# A minibinder for a Carnobacteriaceae post-transcriptional regulator

The binder covers a mostly helical surface of aromatic, aliphatic and polar side chains on a post-transcriptional regulator from Carnobacteriaceae, possibly one domain of that protein. Every structure and binding outcome here is computed rather than measured.

Target sequence: MANDSTPLFEKLEPWLNLKIQEFHTLGYQQITKEDLWHYLIYFSWKKAIPKHYYQQIRQVMTLTPNDYLDFASVEALISPASSLDDMDLKSLF

Starting binder: MAKKEEEDDEILTALEKILTARLSSISDSDPEGTLKALKELRELLEKRRAAQKGSPSSGGDSNLPEWLTKFLKAIDLYIEDLEDYIKEEKRKR

Predicted starting complex, target first:
Amino acid sequence: MANDSTPLFEKLEPWLNLKIQEFHTLGYQQITKEDLWHYLIYFSWKKAIPKHYYQQIRQVMTLTPNDYLDFASVEALISPASSLDDMDLKSLF
Amino acid sequence: MAKKEEEDDEILTALEKILTARLSSISDSDPEGTLKALKELRELLEKRRAAQKGSPSSGGDSNLPEWLTKFLKAIDLYIEDLEDYIKEEKRKR
């Protein structure tokens, strides 16, 4: 079940906008606000969403590109898209 | 007229840098320090808002950039949540 957390997204969106600006300034223009939201919901907060707003904001504002990229790398390895990586390079010959 | 748009861009850039630096260094062990920084930031943004409204060309509340309005609301919520947390820690029921 996808995003049932729409009211939470709206409360955190101003902070996500600032964080994504930081990522883009550091050279990670390919990462979107929706990518960060996906990371928060399906990885950082998989077990529980922080109860208090200040805790939620702190996690958004301390998120680094390395944290996100580590998650994205693991997700790519375990997803069905790994069959594209299994595409036989020898068939190019 | 172009000067106003350049000032808004400069404010957005400065806001991003200030918030990134201050909020990235915030820890759970210093909630009073975080609260002080947020109140100072709110005062800075409110002074900027008042300067824009004090212009004779300012016609109404809808003249403010939408990002500033949303962000000030988010700061108020952050401050409220953090004040409640601090009060609860001091009472220790």
């Amino acid at each position: 079940m996808a995003n049932d957390s729409t009211p939470l997204f709206e409360k955190l969106e101003p902070w996500l906008n600032l964080k994504i600006q930081e990522f883009h300034t550091l050279g990670y223009q390919q990462i979107t606000k929706e990518d960060l939201w996906h990371y928060l919901i399906y990885f950082s907060w998989k077990k529980a969403i922080p109860k208090h707003y200040y805790q939620q904001i702190r996690q958004v504002m301390t998120l680094t590109p390395n944290d996100y990229l580590d998650f994205a790398s693991v997700e790519a390895l375990i997803s069905p898209a790994s069959s594209l990586d299994d595409m036989d390079l020898k068939s190019l010959f | 007229m172009a000067k106003k748009e350049e000032e808004d861009d400069e404010i957005l850039t400065a806001l991003e840098k200030i918030l990134t630096a201050r909020l990235s260094s915030i820890s759970d062990s210093d909630p009073e320090g975080t609260l002080k920084a947020l109140k100072e930031l709110r005062e800075l943004l409110e002074k900027r808002r008042a300067a824009q409204k004090g212009s004779p060309s300012s016609g109404g509340d809808s003249n403010l950039p939408e990002w500033l309005t949303k962000f000030l609301k988010a700061i108020d919520l952050y401050i409220e949540d953090l004040e409640d947390y601090i009060k609860e820690e001091k009472r220790k029921r």

The binder's helices 1 and 3 face two stretches of the target, P14 to T25 and H52 to T62. Each candidate is made from the best design so far and compared with it. Replaced residues always belong to the binder, and the partners they touch belong to the target.

## L19->R, L77->F and D81->E

Q: L19 in helix 1 touches L18. In helix 3, L77 and D81 touch Y53, and D81 hydrogen-bonds to the backbone of Y53 and Y54. True or false: the L19->R, L77->F, D81->E candidate is predicted to bind less tightly than the starting design.

A: True, by a wide margin, and no reliable pose emerges. A charge beside L18 or a longer acid at the backbone site could be responsible, but the three replacements cannot be separated.

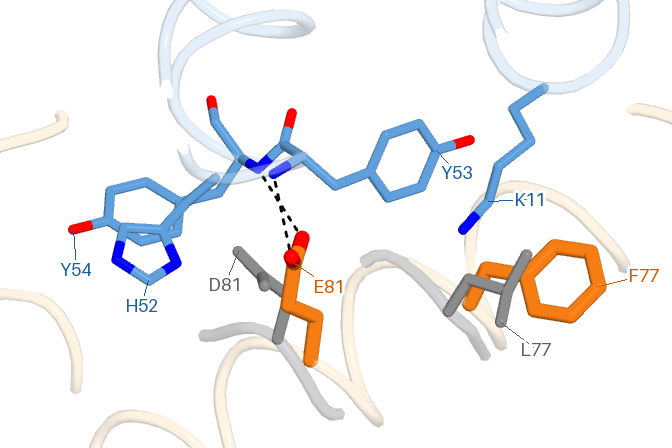
D81->E and L77->F near target K11, H52, Y53 and Y54, with old side chains gray, new ones orange and target residues blue. The close-ups each come from a single predicted structure, whose polar contacts are dashed; the text follows the consensus of the predictions, so the two can differ.

## Y78->N and L82->T

Q: In helix 3, Y78 lies against W15, Y54 and I57, and L82 against Y54. Do Y78->N and L82->T weaken predicted binding?

A: Yes, they do. N78 meets Y53 and I57 but misses W15 and Y54, T82 only grazes Y54, and D81 loses its bond to Y54. Despite new helix 1 contacts, these small polar residues probably cover the aromatic patch too poorly.

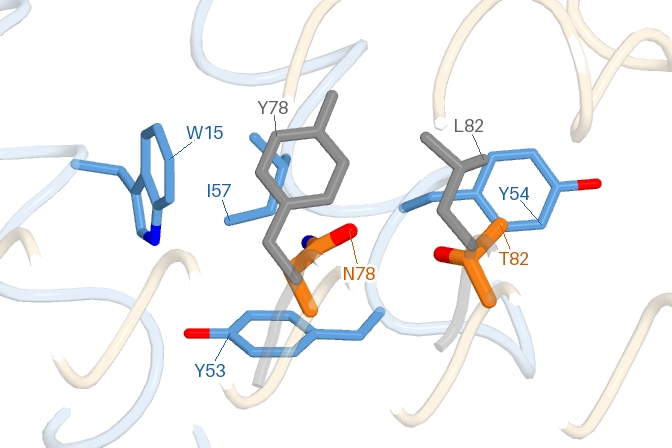
Y78->N and L82->T beside target W15, Y53, Y54 and I57.

## T20->H and D81->W

Q: T20 in helix 1 brushes E22, while D81 bonds to the target's backbone. Can you tell whether T20->H with D81->W damages the modelled interface?

A: Yes, binding likely suffers greatly, and the binder cannot be placed with confidence. Tryptophan has no carboxylate to accept backbone hydrogen bonds, a plausible cause, though H20 may contribute.

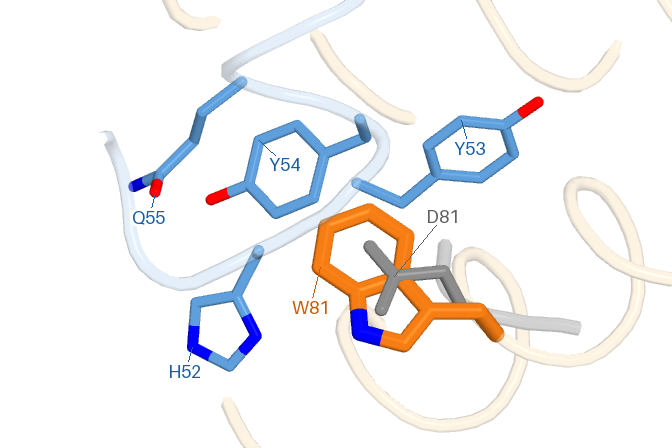
D81->W near target H52, Y53, Y54 and Q55, with the candidate laid onto the earlier design's pose.

## I18->M, T34->Q and D81->L

Q: The binder's I18 (helix 1) and T34 (helix 2) have no lasting partners, whereas D81 holds the backbone of Y53 and Y54. Do I18->M, T34->Q and D81->L improve predicted binding?

A: No, they make it far worse, leaving the pose uncertain. Suspicion falls on the one interface replacement, since leucine is near aspartate in size but cannot hydrogen-bond through its side chain.

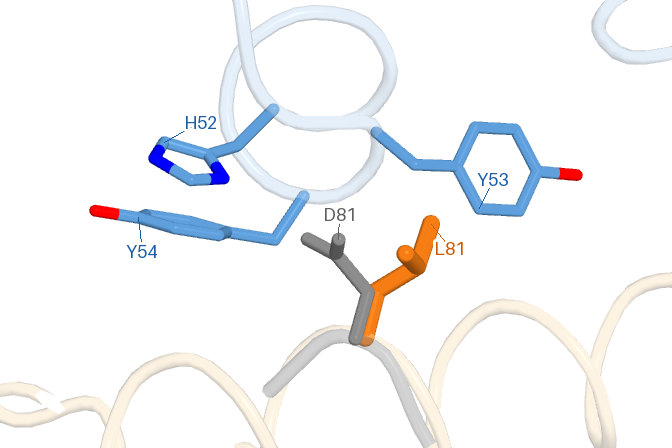
D81->L near target H52, Y53 and Y54, with the candidate laid onto the earlier design's pose.

## E16->R, A74->V and L82->R

Q: E16 in helix 1 touches Q21 and bonds to the backbone of E22. In helix 3, A74 sits on P14 and W15, and L82 on Y54. What affinity change is expected from E16->R, A74->V and L82->R?

A: None to speak of, so they are not kept. R16 touches E22, V74 adds K11, and R82 still meets Y54, perhaps through its long hydrocarbon stem. Gains may offset losses, as D81's bond to Y54 and Y85's contact there disappear.

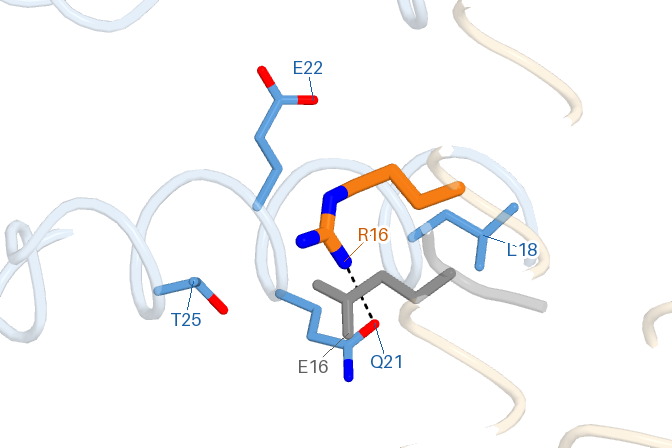
E16->R near target L18, Q21, E22 and T25.

## D28->M and I75->F

Q: D28 in helix 1 forms a salt bridge with R58, and I75 in helix 3 touches W15. True or false: the D28->M, I75->F candidate is predicted to bind less tightly than the best design so far.

A: False; it is predicted to bind more tightly, and both replacements carry forward. M28 only skims R58 and T62, F75 rests against W15, and the binder's T20, S24 and S27 gain hydrogen bonds. The broader ring may suit tryptophan, though neither replacement is isolated. The salt bridge appears dispensable.

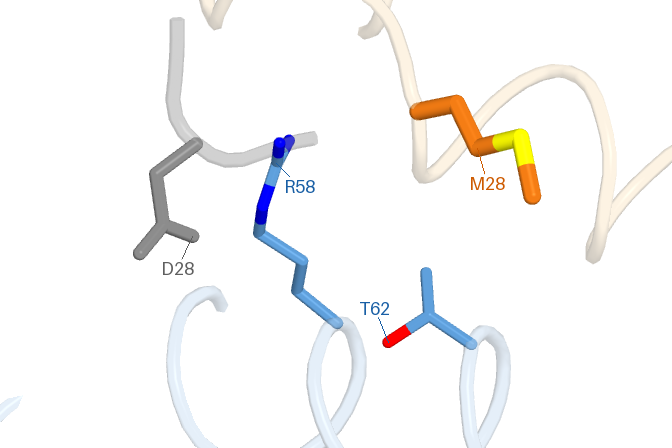
D28->M beside target R58 and T62, with the old binder laid onto the new pose.

## W67->F and F71->M

Q: In helix 3, W67 has no lasting partner, and F71 touches W15 and L18. Do W67->F and F71->M weaken predicted binding?

A: No, they strengthen it, and both are kept. F67 reaches L18, M71 spans P14, W15 and L18, and the binder's L19 settles against L18. The recently gained hydrogen bonds vanish, so a closer hydrophobic fit is the likelier explanation.

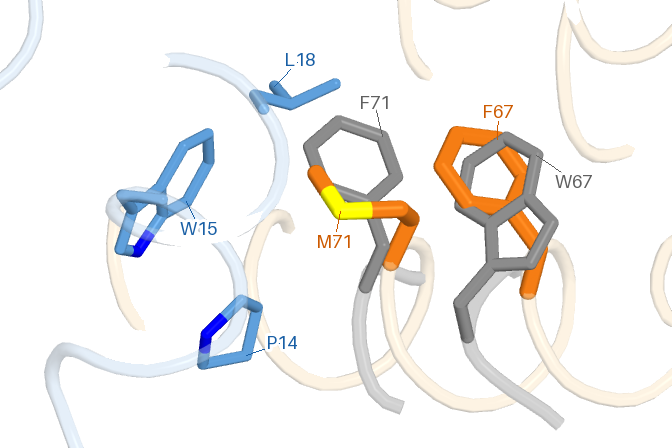
F71->M and W67->F beside target P14, W15 and L18.

## M28->A, M71->L and L82->M

Q: M28 now rests on R58, M71 on P14, W15 and L18, and L82 on Y54. Can you tell whether M28->A, M71->L and L82->M damage the modelled interface?

A: Yes, binding likely suffers. M82 keeps Y54, but A28 loses R58 and L71 only brushes W15 and L18. Shorter side chains at those two sites probably cost more than new contacts with H52 and R58 elsewhere repay.

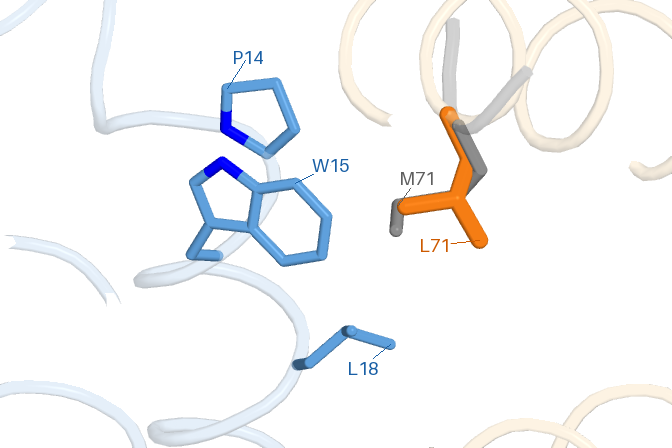
M71->L beside target P14, W15 and L18.

## S27->V, Q52->A and Y85->V

Q: The binder's S27 (helix 1) and Q52 (helix 2) have no lasting partners, and Y85 (helix 3) touches Y54. Do S27->V, Q52->A and Y85->V improve predicted binding?

A: Yes, and all three carry forward. V27 nestles against R58 and M61, and its backbone bonds to R58. V85 meets H52 and Y54, the binder's P31 reaches Y54, and A52 stays clear. The compact valines plausibly let the surfaces fit more closely, though credit cannot be divided.

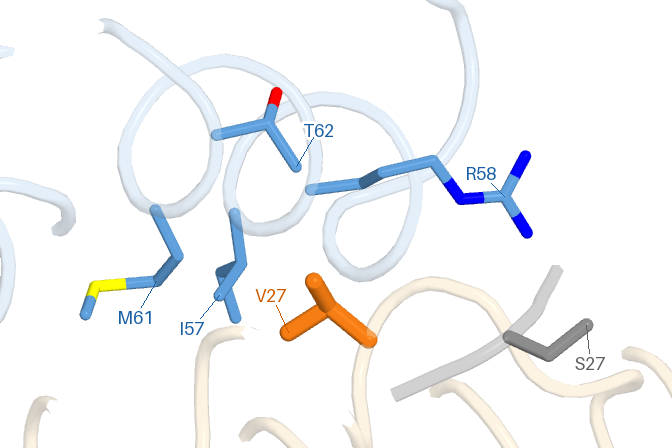
S27->V near target I57, R58, M61 and T62, with the old binder laid onto the new pose.

## M28->L and E88->D

Q: M28 lies against R58, and E88, late in helix 3, grazes H52. What affinity change is expected from M28->L and E88->D?

A: Essentially none, and neither is kept. L28 lightly touches R58 and T62, while D88 has no lasting partner. Both positions seem peripheral enough to accept conservative replacements.

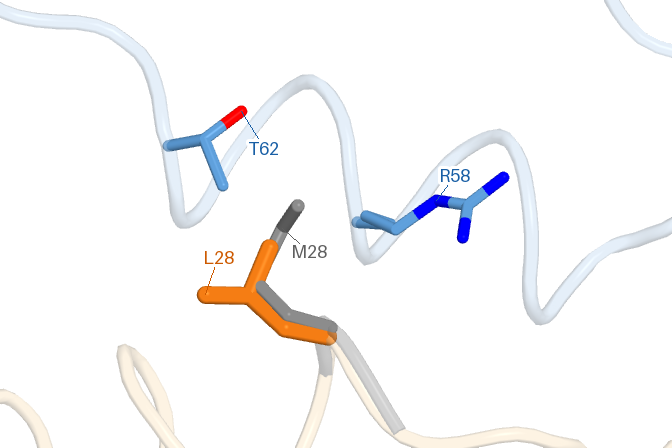
M28->L beside target R58 and T62.

## E16->D and L82->A

Q: E16 now touches L18 and Q21, and L82 touches Y54. True or false: the E16->D, L82->A candidate is predicted to bind less tightly than the best design so far.

A: True, much less tightly. D16 keeps both partners, but A82 no longer reaches Y54. Uncovering that ring is the more visible explanation, although the shorter acid may also matter.

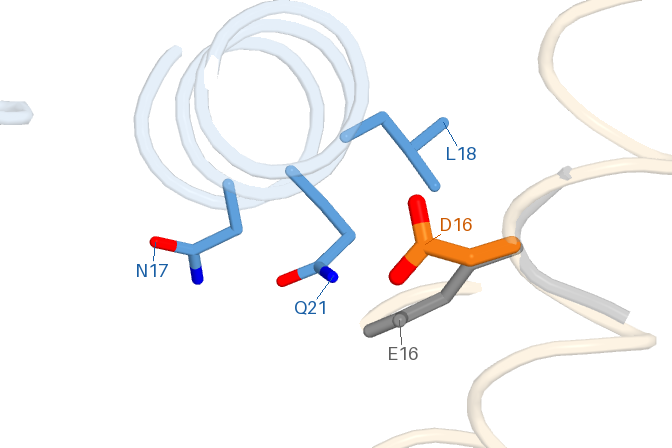
E16->D near target N17, L18 and Q21.

## D81->R and E88->W

Q: D81 touches H52 and Y53 and bonds to the backbone of Y53 and Y54, while E88 grazes H52. Do D81->R and E88->W weaken predicted binding?

A: Yes, severely, and no dependable pose is found. Arginine donates hydrogen bonds where aspartate accepts them. Together with the glutamate, tryptophan and leucine candidates, this suggests a site needing a short acceptor, though each carries other replacements.

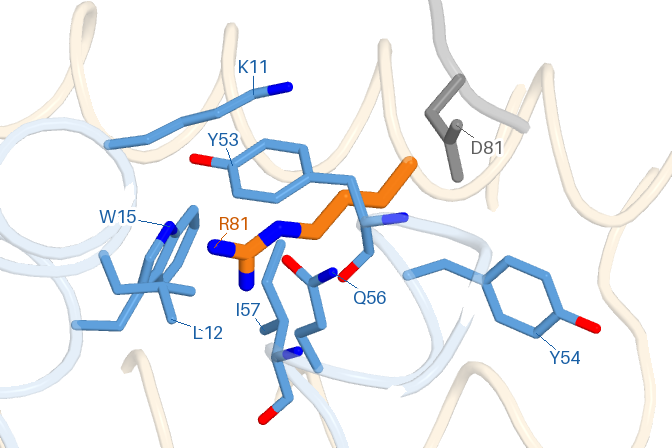
D81->R near target W15, Y53, Y54 and I57, with the candidate laid onto the earlier design's pose.

## M71->K and E88->D

Q: M71 covers P14, W15 and L18, and E88 sits at the rim by H52. Can you tell whether M71->K with E88->D damages the modelled interface?

A: Yes, binding likely suffers badly, with no trustworthy pose. E88->D appears in an earlier neutral candidate, so the lysine is the probable cause, bringing a charge onto a nonpolar patch.

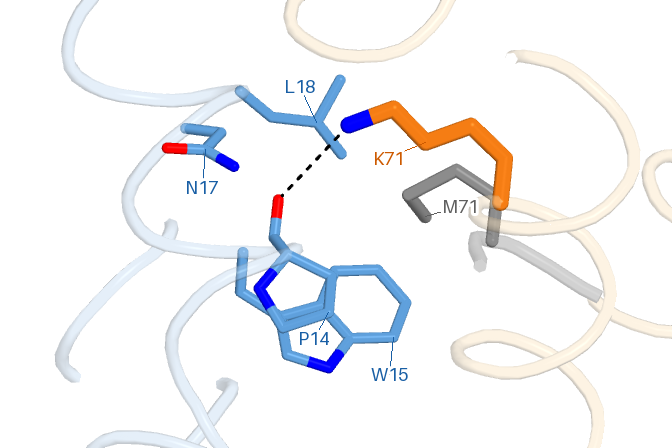
M71->K near target P14, W15, N17 and L18.

## V27->W and V85->L

Q: V27 touches R58 and M61 and bonds to R58 through its backbone, while V85 touches H52 and Y54. Do V27->W and V85->L improve predicted binding?

A: No, they make it much worse. W27 loses M61 and the hydrogen bond, L85 loses H52, and the binder's P31 leaves Y54. The extra bulk may hold the surfaces apart.

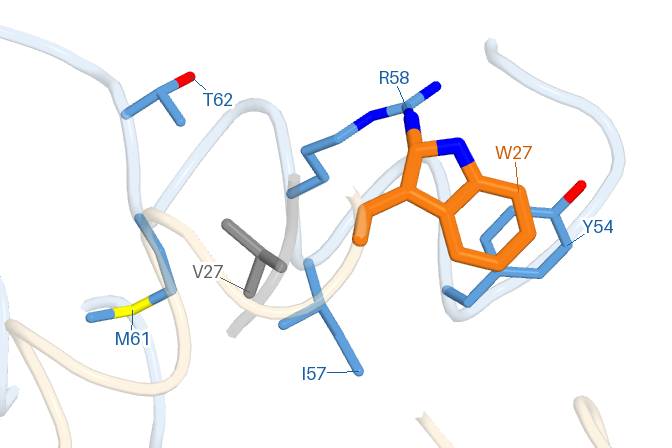
V27->W near target Y54, I57, R58, M61 and T62.

## K17->H and Y78->V

Q: K17 in helix 1 skims T25, and Y78 lies against W15, Y54 and I57. What affinity change is expected from K17->H and Y78->V?

A: A decrease. H17 has no lasting partner, while V78 keeps the tyrosine's partners and adds Y53. However, V27 loses M61 and P31 loses Y54, hinting that the smaller residue changes how the binder sits.

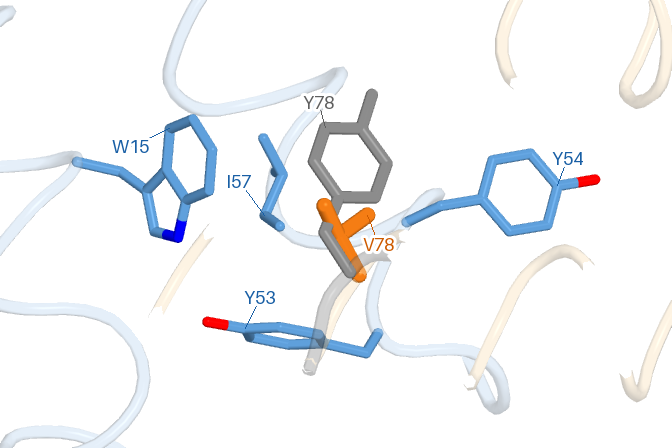
Y78->V among target W15, Y53, Y54 and I57.

## E16->Q and M28->E

Q: In helix 1, E16 touches L18 and Q21, and M28 touches R58. True or false: the E16->Q, M28->E candidate is predicted to bind less tightly than the best design so far.

A: True, and the predicted drop is large. Q16 trades Q21 for E22, and E28 touches Y54 and forms a salt bridge with R58. Helix 1 appears to shift, perhaps at a cost: T20 leaves E22, L23 exchanges W15 for I57, and V27 loses its hydrogen bond.

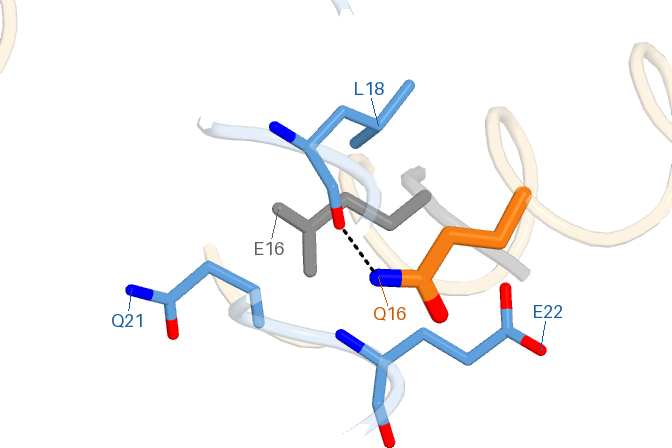
E16->Q near target L18, Q21 and E22, with the old binder laid onto the new pose.

## F67->Y, Y78->K and E88->D

Q: F67 touches L18, Y78 contacts W15, Y54 and I57, and E88 brushes H52. Do F67->Y, Y78->K and E88->D weaken predicted binding?

A: Yes, greatly, and the pose cannot be trusted. A lysine charge among the target's aromatic rings is the likeliest cause, though Y67 also adds a hydroxyl to a residue that faced leucine.

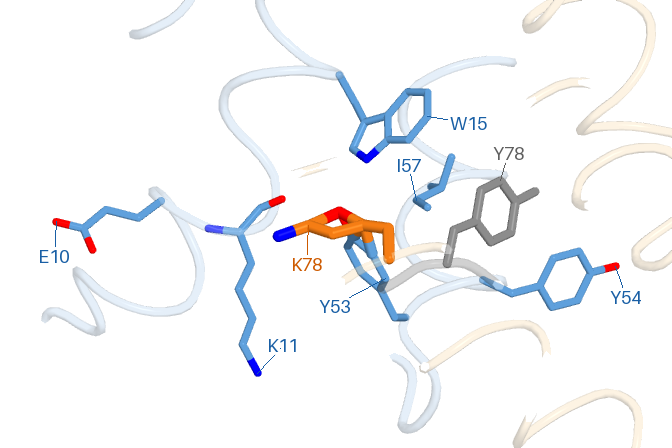
Y78->K near target K11, W15, Y53, Y54 and I57.

## L23->Q, V27->I and Y78->H

Q: L23 in helix 1 bridges W15 and M61, V27 meets R58 and M61, and Y78 meets W15, Y54 and I57. Can you tell whether L23->Q, V27->I and Y78->H damage the modelled interface?

A: Yes, binding likely suffers greatly. H78 keeps the tyrosine's partners and adds Y53, but Q23 only grazes M61 and I27 loses contact. The binder's E16 also approaches the like-charged E22. Lost hydrophobic contact along helix 1 probably contributes.

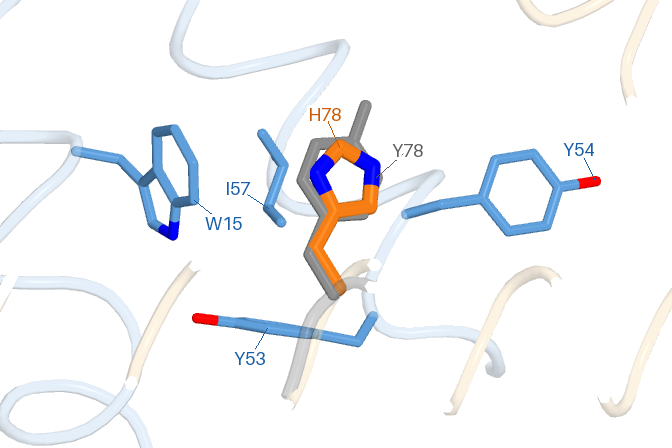
Y78->H among target W15, Y53, Y54 and I57.

## T20->F, M71->K and A74->Y

Q: T20 now touches E22 and M61, M71 covers P14, W15 and L18, and A74 sits on P14 and W15. Do T20->F, M71->K and A74->Y improve predicted binding?

A: No, they make it worse, and the pose changes. F20 meets W15, while Y74 touches K11, P14 and W15 and bonds to the backbone of E10. K71 has no lasting partner, again suggesting that lysine does not suit the nonpolar patch.

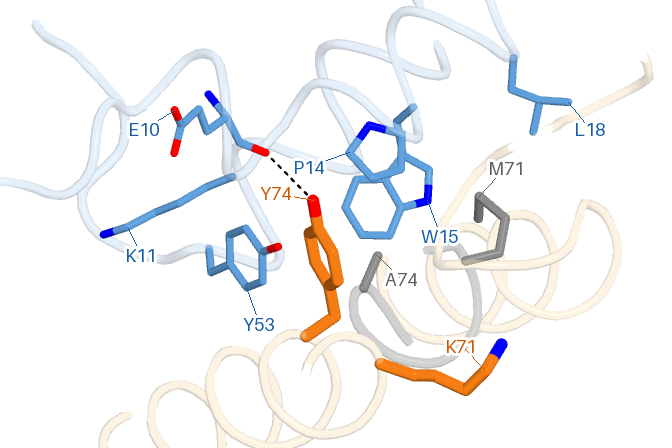
A74->Y and M71->K near target E10, K11, P14, W15 and L18.

## The final design

The best design overall carries S27->V, D28->M, Q52->A, W67->F, F71->M, I75->F and Y85->V. It is predicted to bind far better than the starting design, with a confidently modelled interface.

Final binder: MAKKEEEDDEILTALEKILTARLSSIVMSDPEGTLKALKELRELLEKRRAAAKGSPSSGGDSNLPEFLTKMLKAFDLYIEDLEDVIKEEKRKR

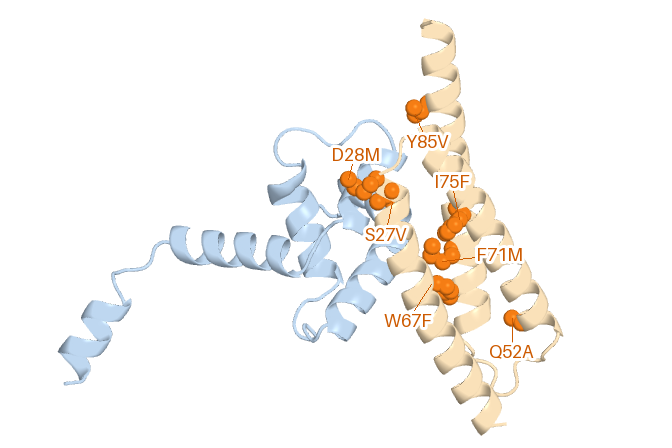
The final complex, with the target pale blue, the binder pale orange and side chains that differ from the start as orange spheres.

## What this target wants

The predictions favor close hydrophobic coverage of the target's P14, W15 and L18 by the binder's F67, M71, A74 and F75, supported by L19 and L23. Around the target's H52, Y53, Y54 and I57, they favor tyrosine at binder position 78, the short acceptor D81, a side chain long enough to reach Y54 at 82, and compact valine at 85. Against the target's R58 and M61, they favor valine at binder position 27, with methionine or leucine at 28.

Because replacements come in groups, these preferences are inferences. The predictions argue against replacing the binder's D81 or Y78, placing lysine at 71, shrinking 82, enlarging 27, or sacrificing a close fit for a salt bridge to the target's R58.